# A nanobody interface on bacterial topoisomerase II

The starting design is a 120-residue nanobody, set against a sequence from bacterial topoisomerase II that may represent a single domain. Its CDR3 loop lies across arginine-rich strands and reaches a helix, while CDR1 and CDR2 gather around an acidic loop. All structures and binding effects described here are model predictions, and experiments might show otherwise.

Target sequence: MNGGEIFFRLRISAEEYLRYYRGTATFVQVRAEDGRRIRLPASSLRRFVMRGGIEGRFRLRFDGHQKIISLEKVNS

Starting nanobody: DVQLVESGGGLVQPGGSLRLSCAASGDISSIYLMGWYRQAPGKQRELVATITSGGRTYYADSVKGRFTISRDNAKNTVYLQMNSLRPEDTAVYYCNAAPYASSRGSNDYWGQGTLVTVSS

The predicted pose of the binder on its target:
Amino acid sequence: MNGGEIFFRLRISAEEYLRYYRGTATFVQVRAEDGRRIRLPASSLRRFVMRGGIEGRFRLRFDGHQKIISLEKVNS
Amino acid sequence: DVQLVESGGGLVQPGGSLRLSCAASGDISSIYLMGWYRQAPGKQRELVATITSGGRTYYADSVKGRFTISRDNAKNTVYLQMNSLRPEDTAVYYCNAAPYASSRGSNDYWGQGTLVTVSS
């Protein structure tokens, strides 16, 4: 058991976000760059929504109980 | 959708080398991550290596320093150069392509596999 960090990239258009991800009970399935599949609450992405949707690379840090410690948008 | 065609598998002696290729076609603009997995008889499929559309790579510990993943974006092809091969590398190797995230559920795309046998 250990905390860890993963990186992934999102490309969610504004139309897709409005249609599918604004609900409080929805999830986004992401594929980490190390191959792992992770489900994130869509609500955790709300602060990253821009006019064109969500675009960028993210770092997710979590503890040994799969609790999210941080989610940050990163350069490149 | 996306079609993946693998090639390059075969029989090789321990210490030898092989280069696997995976050509992708179809709606490839939706693909962010490509990679190789392998499955030996009686074992679970395991990750070997991944590469992002921007060229970032990740390797399983068991292959670091021996295998190199690369891609040619103009040809939409990913390669796995396998050096210093060992009998425990014997497996069917599968190419995998994973799209960007989607709320509708994203299915990976898989090739049919190419057999690599490392035996003296």

Residues are numbered sequentially along each chain, not by an antibody scheme. Target residues are marked as such, and all others belong to the nanobody.

Target R31 receives hydrogen bonds from Y37 in the framework and N96 in CDR3, and D108 forms salt bridges with target R31 and R37. Y32, L33, T50 and T52 surround target E33, and Y58 rests on target D34. Each mutant is made from, and compared with, the current lead, the best design up to that point.

## CDR3 and the arginine-rich strands

The first mutant combines R104→Y, G105→Q and D108→W in CDR3. R104 lies against target Y20, G105 has no stable contact, and D108 pairs with target R31 and R37. Predicted binding is reduced, and the starting design remains the lead. The mutant has no reliable placement on the target. Loss of the aspartate's charge is a plausible cause, but it cannot be separated from the other changes.

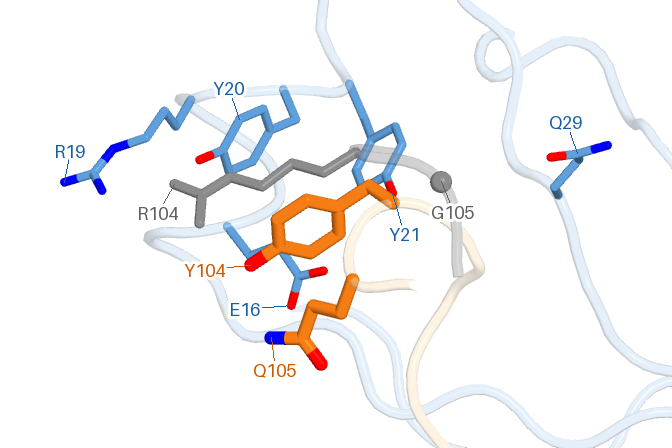
R104→Y and G105→Q near target E16, Y20, Y21 and Q29, with old side chains in gray, new ones in orange and target residues in blue, as in all close-ups. Each close-up shows one of several predicted models, with close polar atoms joined by dashes; the text follows the consensus of the predictions, so the two can differ.

Y100→E replaces a CDR3 tyrosine that packs against target R9 and R11 and hydrogen-bonds to the latter. Predicted binding is essentially unchanged, and the mutation is not kept. The glutamate retains the packing and forms a salt bridge with target R11, while R56 gains one with target E33. These gains may be offset by the glutamate's proximity to target E55, a like charge, and by the loss of the Y37 and N96 hydrogen bonds to target R31.

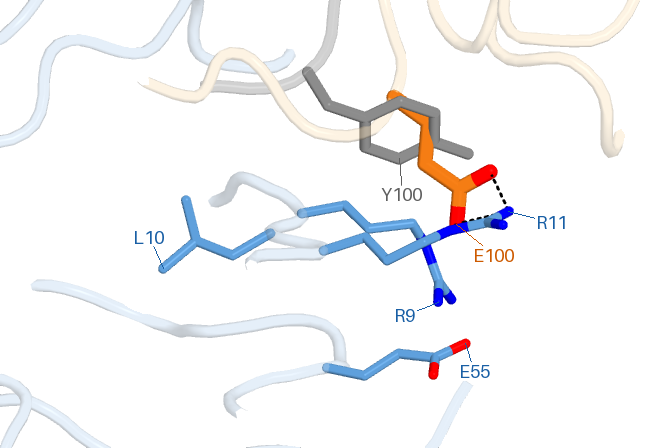
Y100→E beside target R9, L10, R11 and E55.

T50→L, N96→P and A101→P are introduced together. T50 hydrogen-bonds to the backbone of target E33, N96 hydrogen-bonds to target R31, and A101 touches target V30. Computed binding goes down sharply, so the lead stays. No dependable complex emerges. Leucine cannot replace the threonine hydroxyl, and the prolines restrict the CDR3 backbone while removing its amide hydrogens; any of these could be responsible.

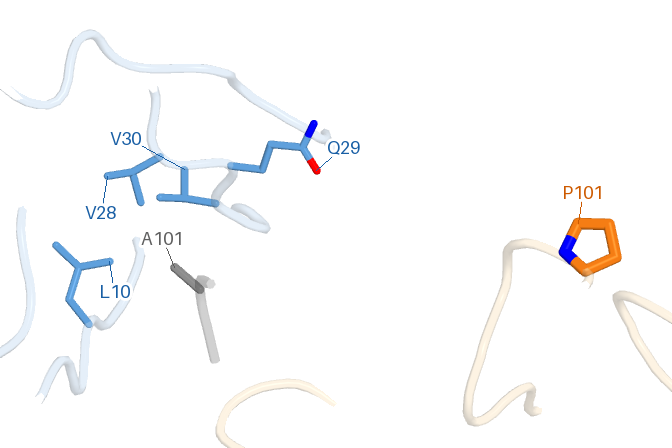
A101→P, with the mutant overlaid on the earlier pose, near target L10, V28, Q29 and V30.

Another mutant carries A98→V, S102→T and S103→G. A98 packs against target R31, S102 grazes target E16 and Y21, and the backbone of S103 hydrogen-bonds to target Y21. The set is predicted to improve binding, and it becomes the current lead.

V98 remains on target R31. T102 packs on target E16 and bonds through its backbone to target Y21, while G103 keeps the bond to that tyrosine and adds a backbone-to-backbone bond with target Q29. Y32 trades its hydrogen bond to target E33 for packing and a backbone bond at target R31; N96 and Y100 lose their hydrogen bonds. Slightly fuller side chains and a flexible glycine may seat the loop better, though no single mutation can take the credit.

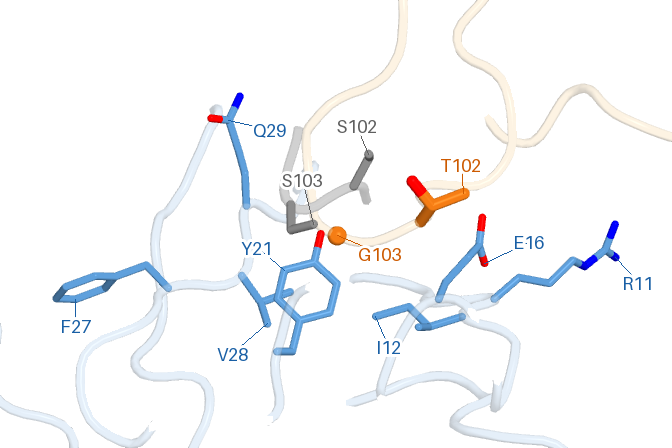
S102→T and S103→G near target E16, Y21 and Q29.

## CDR1 and CDR3 around target R9 and R31

S29→Y and Y32→R in CDR1 are combined with R104→K. S29 only brushes target R11, Y32 packs against target R9, R31 and E33, and the backbone of R104 now bonds to target Y21. Predicted binding is greatly reduced, and none of the three is retained. The mutant's position on the target is uncertain. A positive charge at 32, between target arginines, is a natural suspect, although this combination cannot establish it.

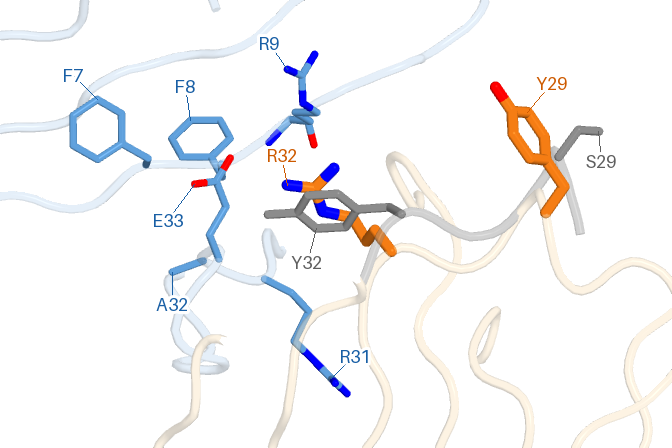
Y32→R and S29→Y near target F7, F8, R9, R31 and E33.

D108→Y exchanges the aspartate that pairs with target R31 and R37 for an aromatic residue. This mutation is predicted to impair binding, and D108 stays. The tyrosine packs against both arginines but cannot form salt bridges. Y32 also loses its packing on target R31, and T102 its backbone bond to target Y21. Together with the earlier tryptophan mutant, this suggests that bulk is a poor substitute for negative charge here.

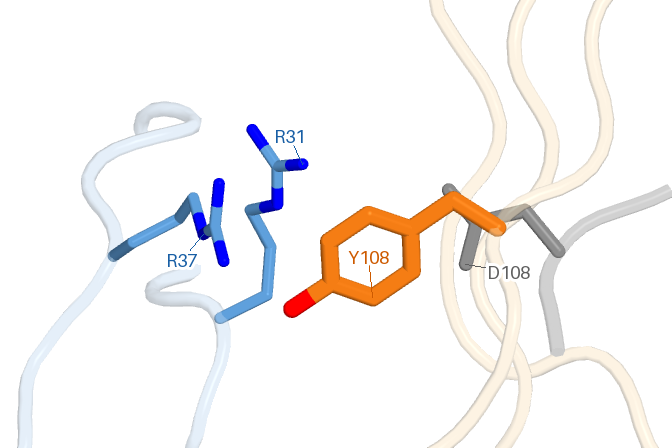
D108→Y facing target R31 and R37.

Y32→R on its own replaces the ring that contacts target R9, R31 and E33 and hydrogen-bonds to the backbone of target R31. Computed binding falls steeply, leaving the lead as it is. Again no reliable complex is found, so this mutation would suffice to account for the earlier triple mutant. Arginine might pair with target E33, but repulsion from the target arginines and loss of the ring's flat packing surface probably outweigh that.

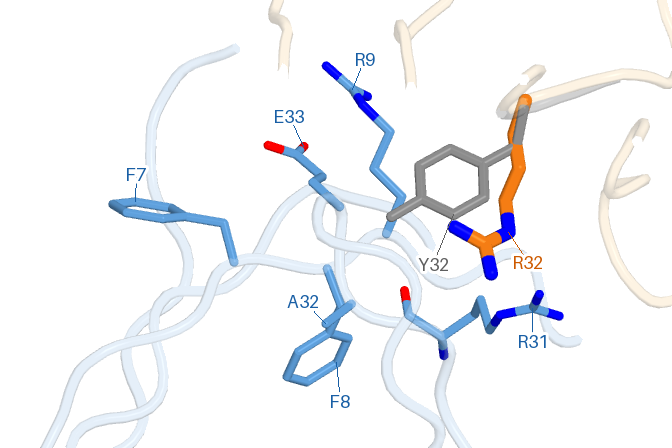
Y32→R, overlaid on the earlier pose, among target R9, R31, A32 and E33.

Y100→F removes only the hydroxyl from a ring that rests on target R9 and R11. Predicted binding is reduced, and the tyrosine is retained. The phenylalanine lies against target V49, M50 and R51, a different patch, implying that the modelled pose has shifted. Since glutamate is tolerated here, a polar group may help keep this position beside the arginines, even though Y100 makes no steady hydrogen bond in the current lead.

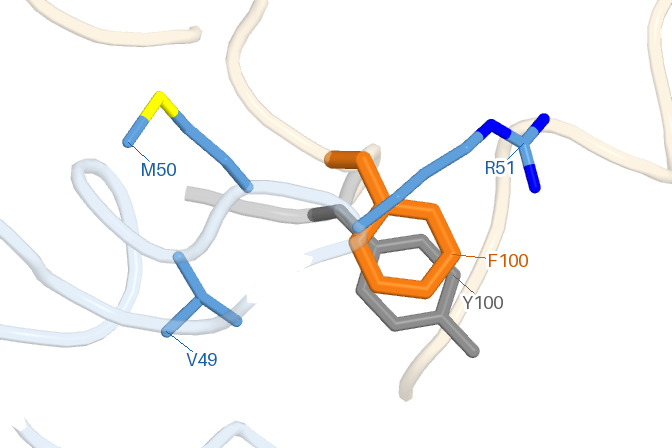
Y100→F, with the previous nanobody overlaid on the new pose, near target V49, M50 and R51.

## The CDR3 tip and the flanking loops

G105→N adds a side chain where glycine makes only marginal contact with target Q29. Computed binding goes up, and this mutant becomes the current lead. The contacts do not explain the gain: N105 has no stable partner on the target, and Y100 loses its packing on target R9. An effect on the loop's preferred shape is possible but unproven.

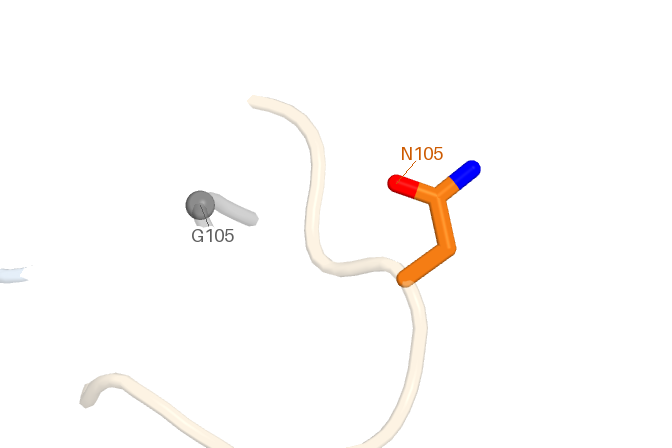
G105→N, with the previous nanobody overlaid on the new pose and no target residue close enough to draw.

R56→K in CDR2 is paired with G103→H. R56 packs against the like-charged target R57 and hydrogen-bonds to the backbone of target S76, while the G103 backbone now bonds to target E16 and Y21. The pair is predicted to impair binding and is set aside. H103 keeps the backbone bonds, adds hydrogen bonds to target E16 and Y20, and packs on the latter. K56 keeps the backbone bond and the unfavorable charge but loses the packing. That loss, or strain from the histidine, may outweigh the added contacts.

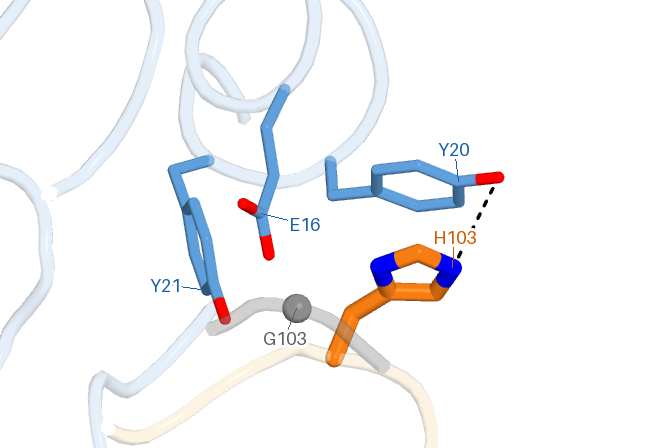
G103→H beside target E16, Y20 and Y21.

The next mutant contains L33→P, N96→D and R104→Y. L33 packs on target E33, whereas N96 and R104 make only slight contact with target R31 and Y20, respectively. Predicted binding is much reduced, so the lead is unchanged. The mutant cannot be placed with confidence. Proline may distort the backbone next to Y32, but the other mutations could also contribute.

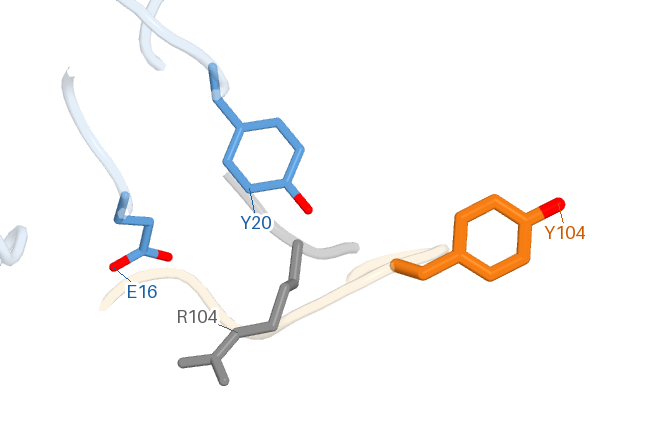
R104→Y, overlaid on the earlier pose, near target E16 and Y20.

S29→K and Y58→N alter a serine whose backbone now bonds to target R11 and a CDR2 tyrosine that lies on target D34. Predicted binding stays about the same, and neither is carried forward. K29 preserves the backbone bond, which needs no particular side chain. N58 still touches target D34 and adds a hydrogen bond to the backbone of target E33, perhaps compensating for its smaller surface.

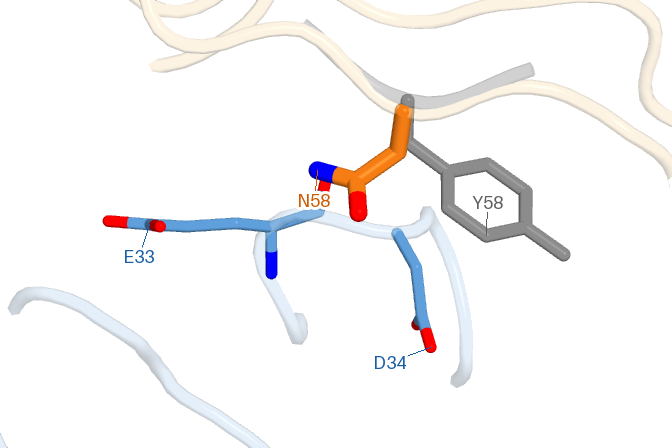
Y58→N next to target E33 and D34.

V98→Q and A101→Y change a valine that packs on target R31 and an alanine loosely adjoining target L10, R11, I12 and Q29. Computed binding goes down substantially, and the lead stays.

Y101 packs widely, on target L10, I12, V28, Q29 and V30, and hydrogen-bonds to target Y20 and the backbone of target R11. Small gains also appear at Y32, Y100 and R104. However, Q98 only skims target R31 and G35, and both Y32 and Y37 lose their hold on target R31. The likely lesson is that new contacts elsewhere do not repay disruption around this arginine, whichever mutation causes it.

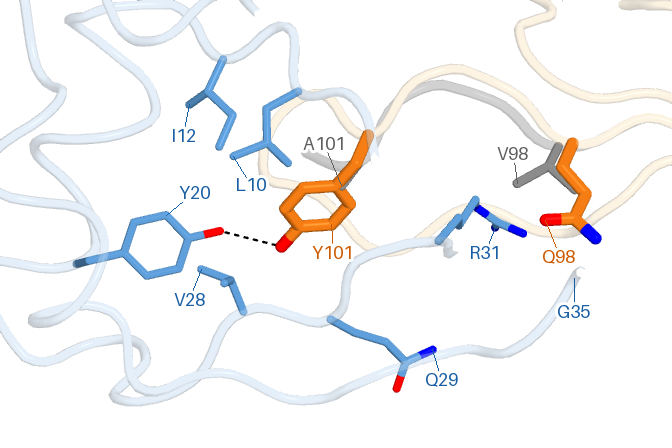
A101→Y and V98→Q near target L10, I12, Y20, Q29 and R31.

S29→K returns alongside G103→Q and R104→K. The S29 backbone bonds to target R11, the G103 backbone bonds to target E16 and Y21, and R104 brushes target Y20. Predicted binding is about level with the lead, which is retained. K29 and Q103 make only faint contact, and K104 has no lasting partner. So little effect from these losses suggests that the three positions are peripheral.

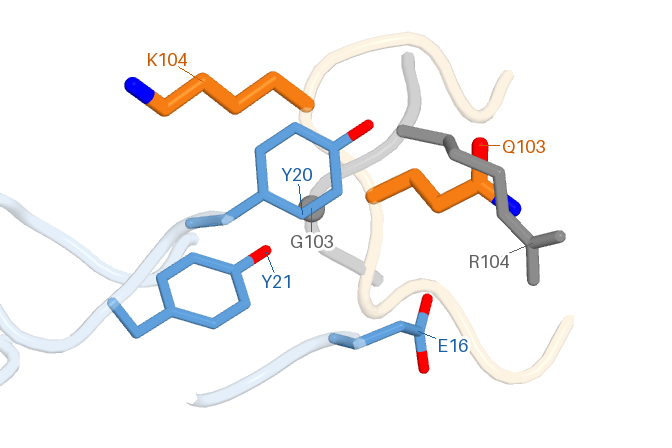
G103→Q and R104→K near target E16, Y20 and Y21.

G103→A adds a methyl group to the residue whose backbone bonds to target E16 and Y21. Computed binding hardly moves, and glycine stays. The alanine keeps those bonds and packs against target Y20 and Y21. Position 103 evidently has room for a side chain, but filling it appears to add little.

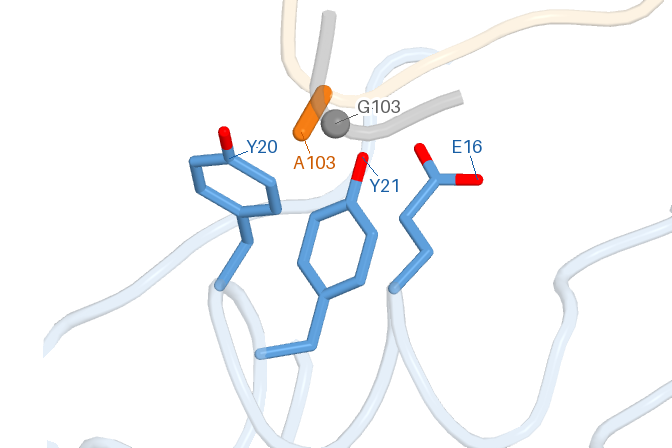
G103→A beside target E16, Y20 and Y21.

G54→E in CDR2 is combined with A101→V. G54 has no stable target contact, and A101 sits loosely by target L10, R11, I12 and Q29. Predicted binding is improved, making this mutant the current lead. E54 forms a salt bridge with target R9, V101 packs on target L10, and R56 gains a salt bridge with target E33. An acid facing an arginine and a compact hydrophobic group facing a leucine are both plausible contributors, but their shares are unknown.

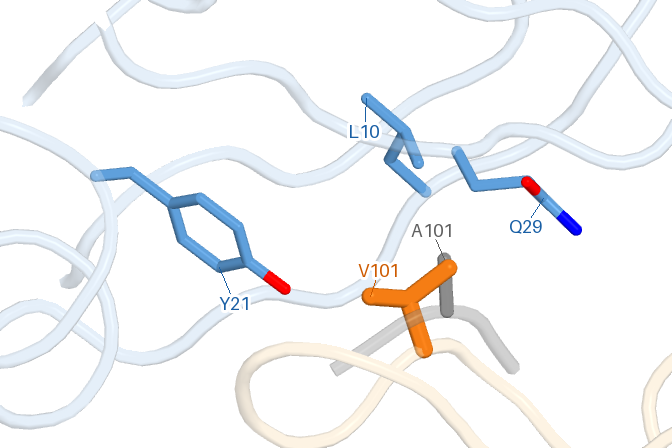
A101→V near target L10, Y21 and Q29.

## CDR1 at the acidic loop

L33→R puts a positive charge in place of the leucine that packs against target E33. The mutation is predicted to impair binding severely, and leucine is kept. No trustworthy pose is obtained. Although the charges look complementary, target E33 already pairs with R56, and a long cationic side chain may be crowded here or repelled by nearby target R31.

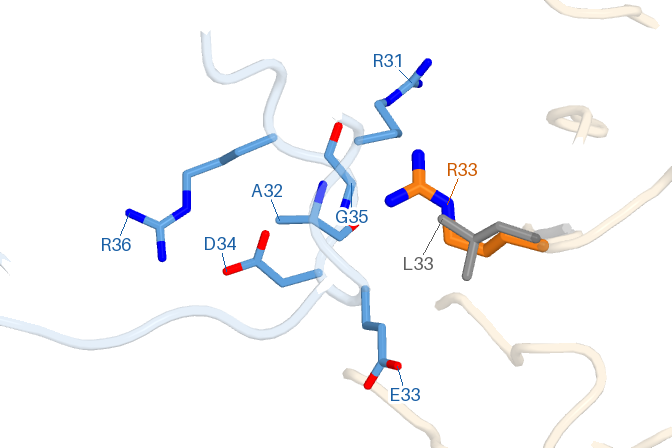
L33→R, overlaid on the earlier pose, near target R31, E33, D34 and G35.

L33→R is also tested with V98→W, replacing the side chains that rest on target E33 and R31, respectively. Predicted binding is again far lower, and the lead stands. This mutant likewise has no well-defined placement. The tryptophan offers no rescue, but its own effect is unclear because L33→R alone already causes a large drop.

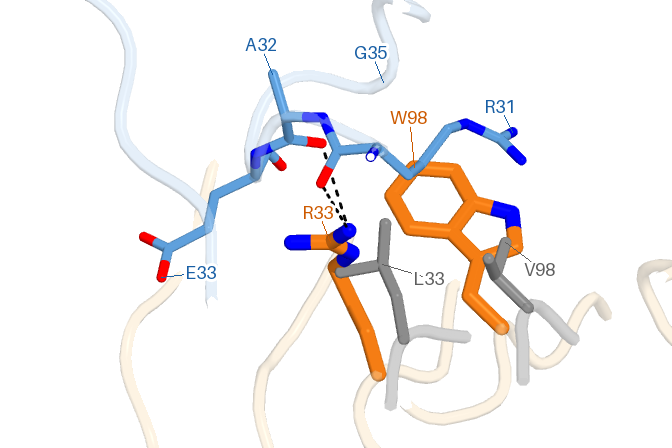
L33→R and V98→W near target R31, A32, E33 and G35.

## The interface as a whole

The best design overall carries G54→E, A98→V, A101→V, S102→T, S103→G and G105→N. Its predicted binding is much improved over the start, although the modelled interface is only moderately confident.

Final nanobody: DVQLVESGGGLVQPGGSLRLSCAASGDISSIYLMGWYRQAPGKQRELVATITSEGRTYYADSVKGRFTISRDNAKNTVYLQMNSLRPEDTAVYYCNAVPYVTGRNSNDYWGQGTLVTVSS

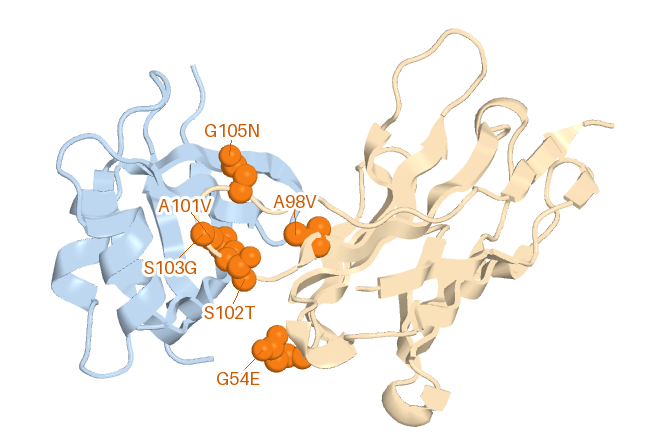
The final complex, with the target in pale blue, the nanobody in pale orange and the side chains that differ from the start as orange spheres.

The predictions favor a binder organized around target R31 and E33. The best-supported positions are tyrosine at 32, packing against target R9, R31 and E33; leucine at 33, against target E33; and an acid at 108, paired with target R31 and R37. Y37 and a compact valine at 98 complete the contacts with target R31, while T50, T52 and R56 hold target E33.

Further out, they favor tyrosine or glutamate at 100 beside target R9 and R11. Glutamate at 54 facing target R9, valine at 101 against target L10 and threonine at 102 are supported only in combinations, as is V98. Asparagine at 105 helps for reasons the contacts leave open. Positions 29, 58, 103 and 104 accept some substitutions with little predicted change.

The predictions disfavor arginine at 32 or 33, an aromatic residue at 108, phenylalanine at 100, and added bulk that comes at the expense of contacts with target R31. Prolines near this core also warrant caution, though they appear only alongside other mutations.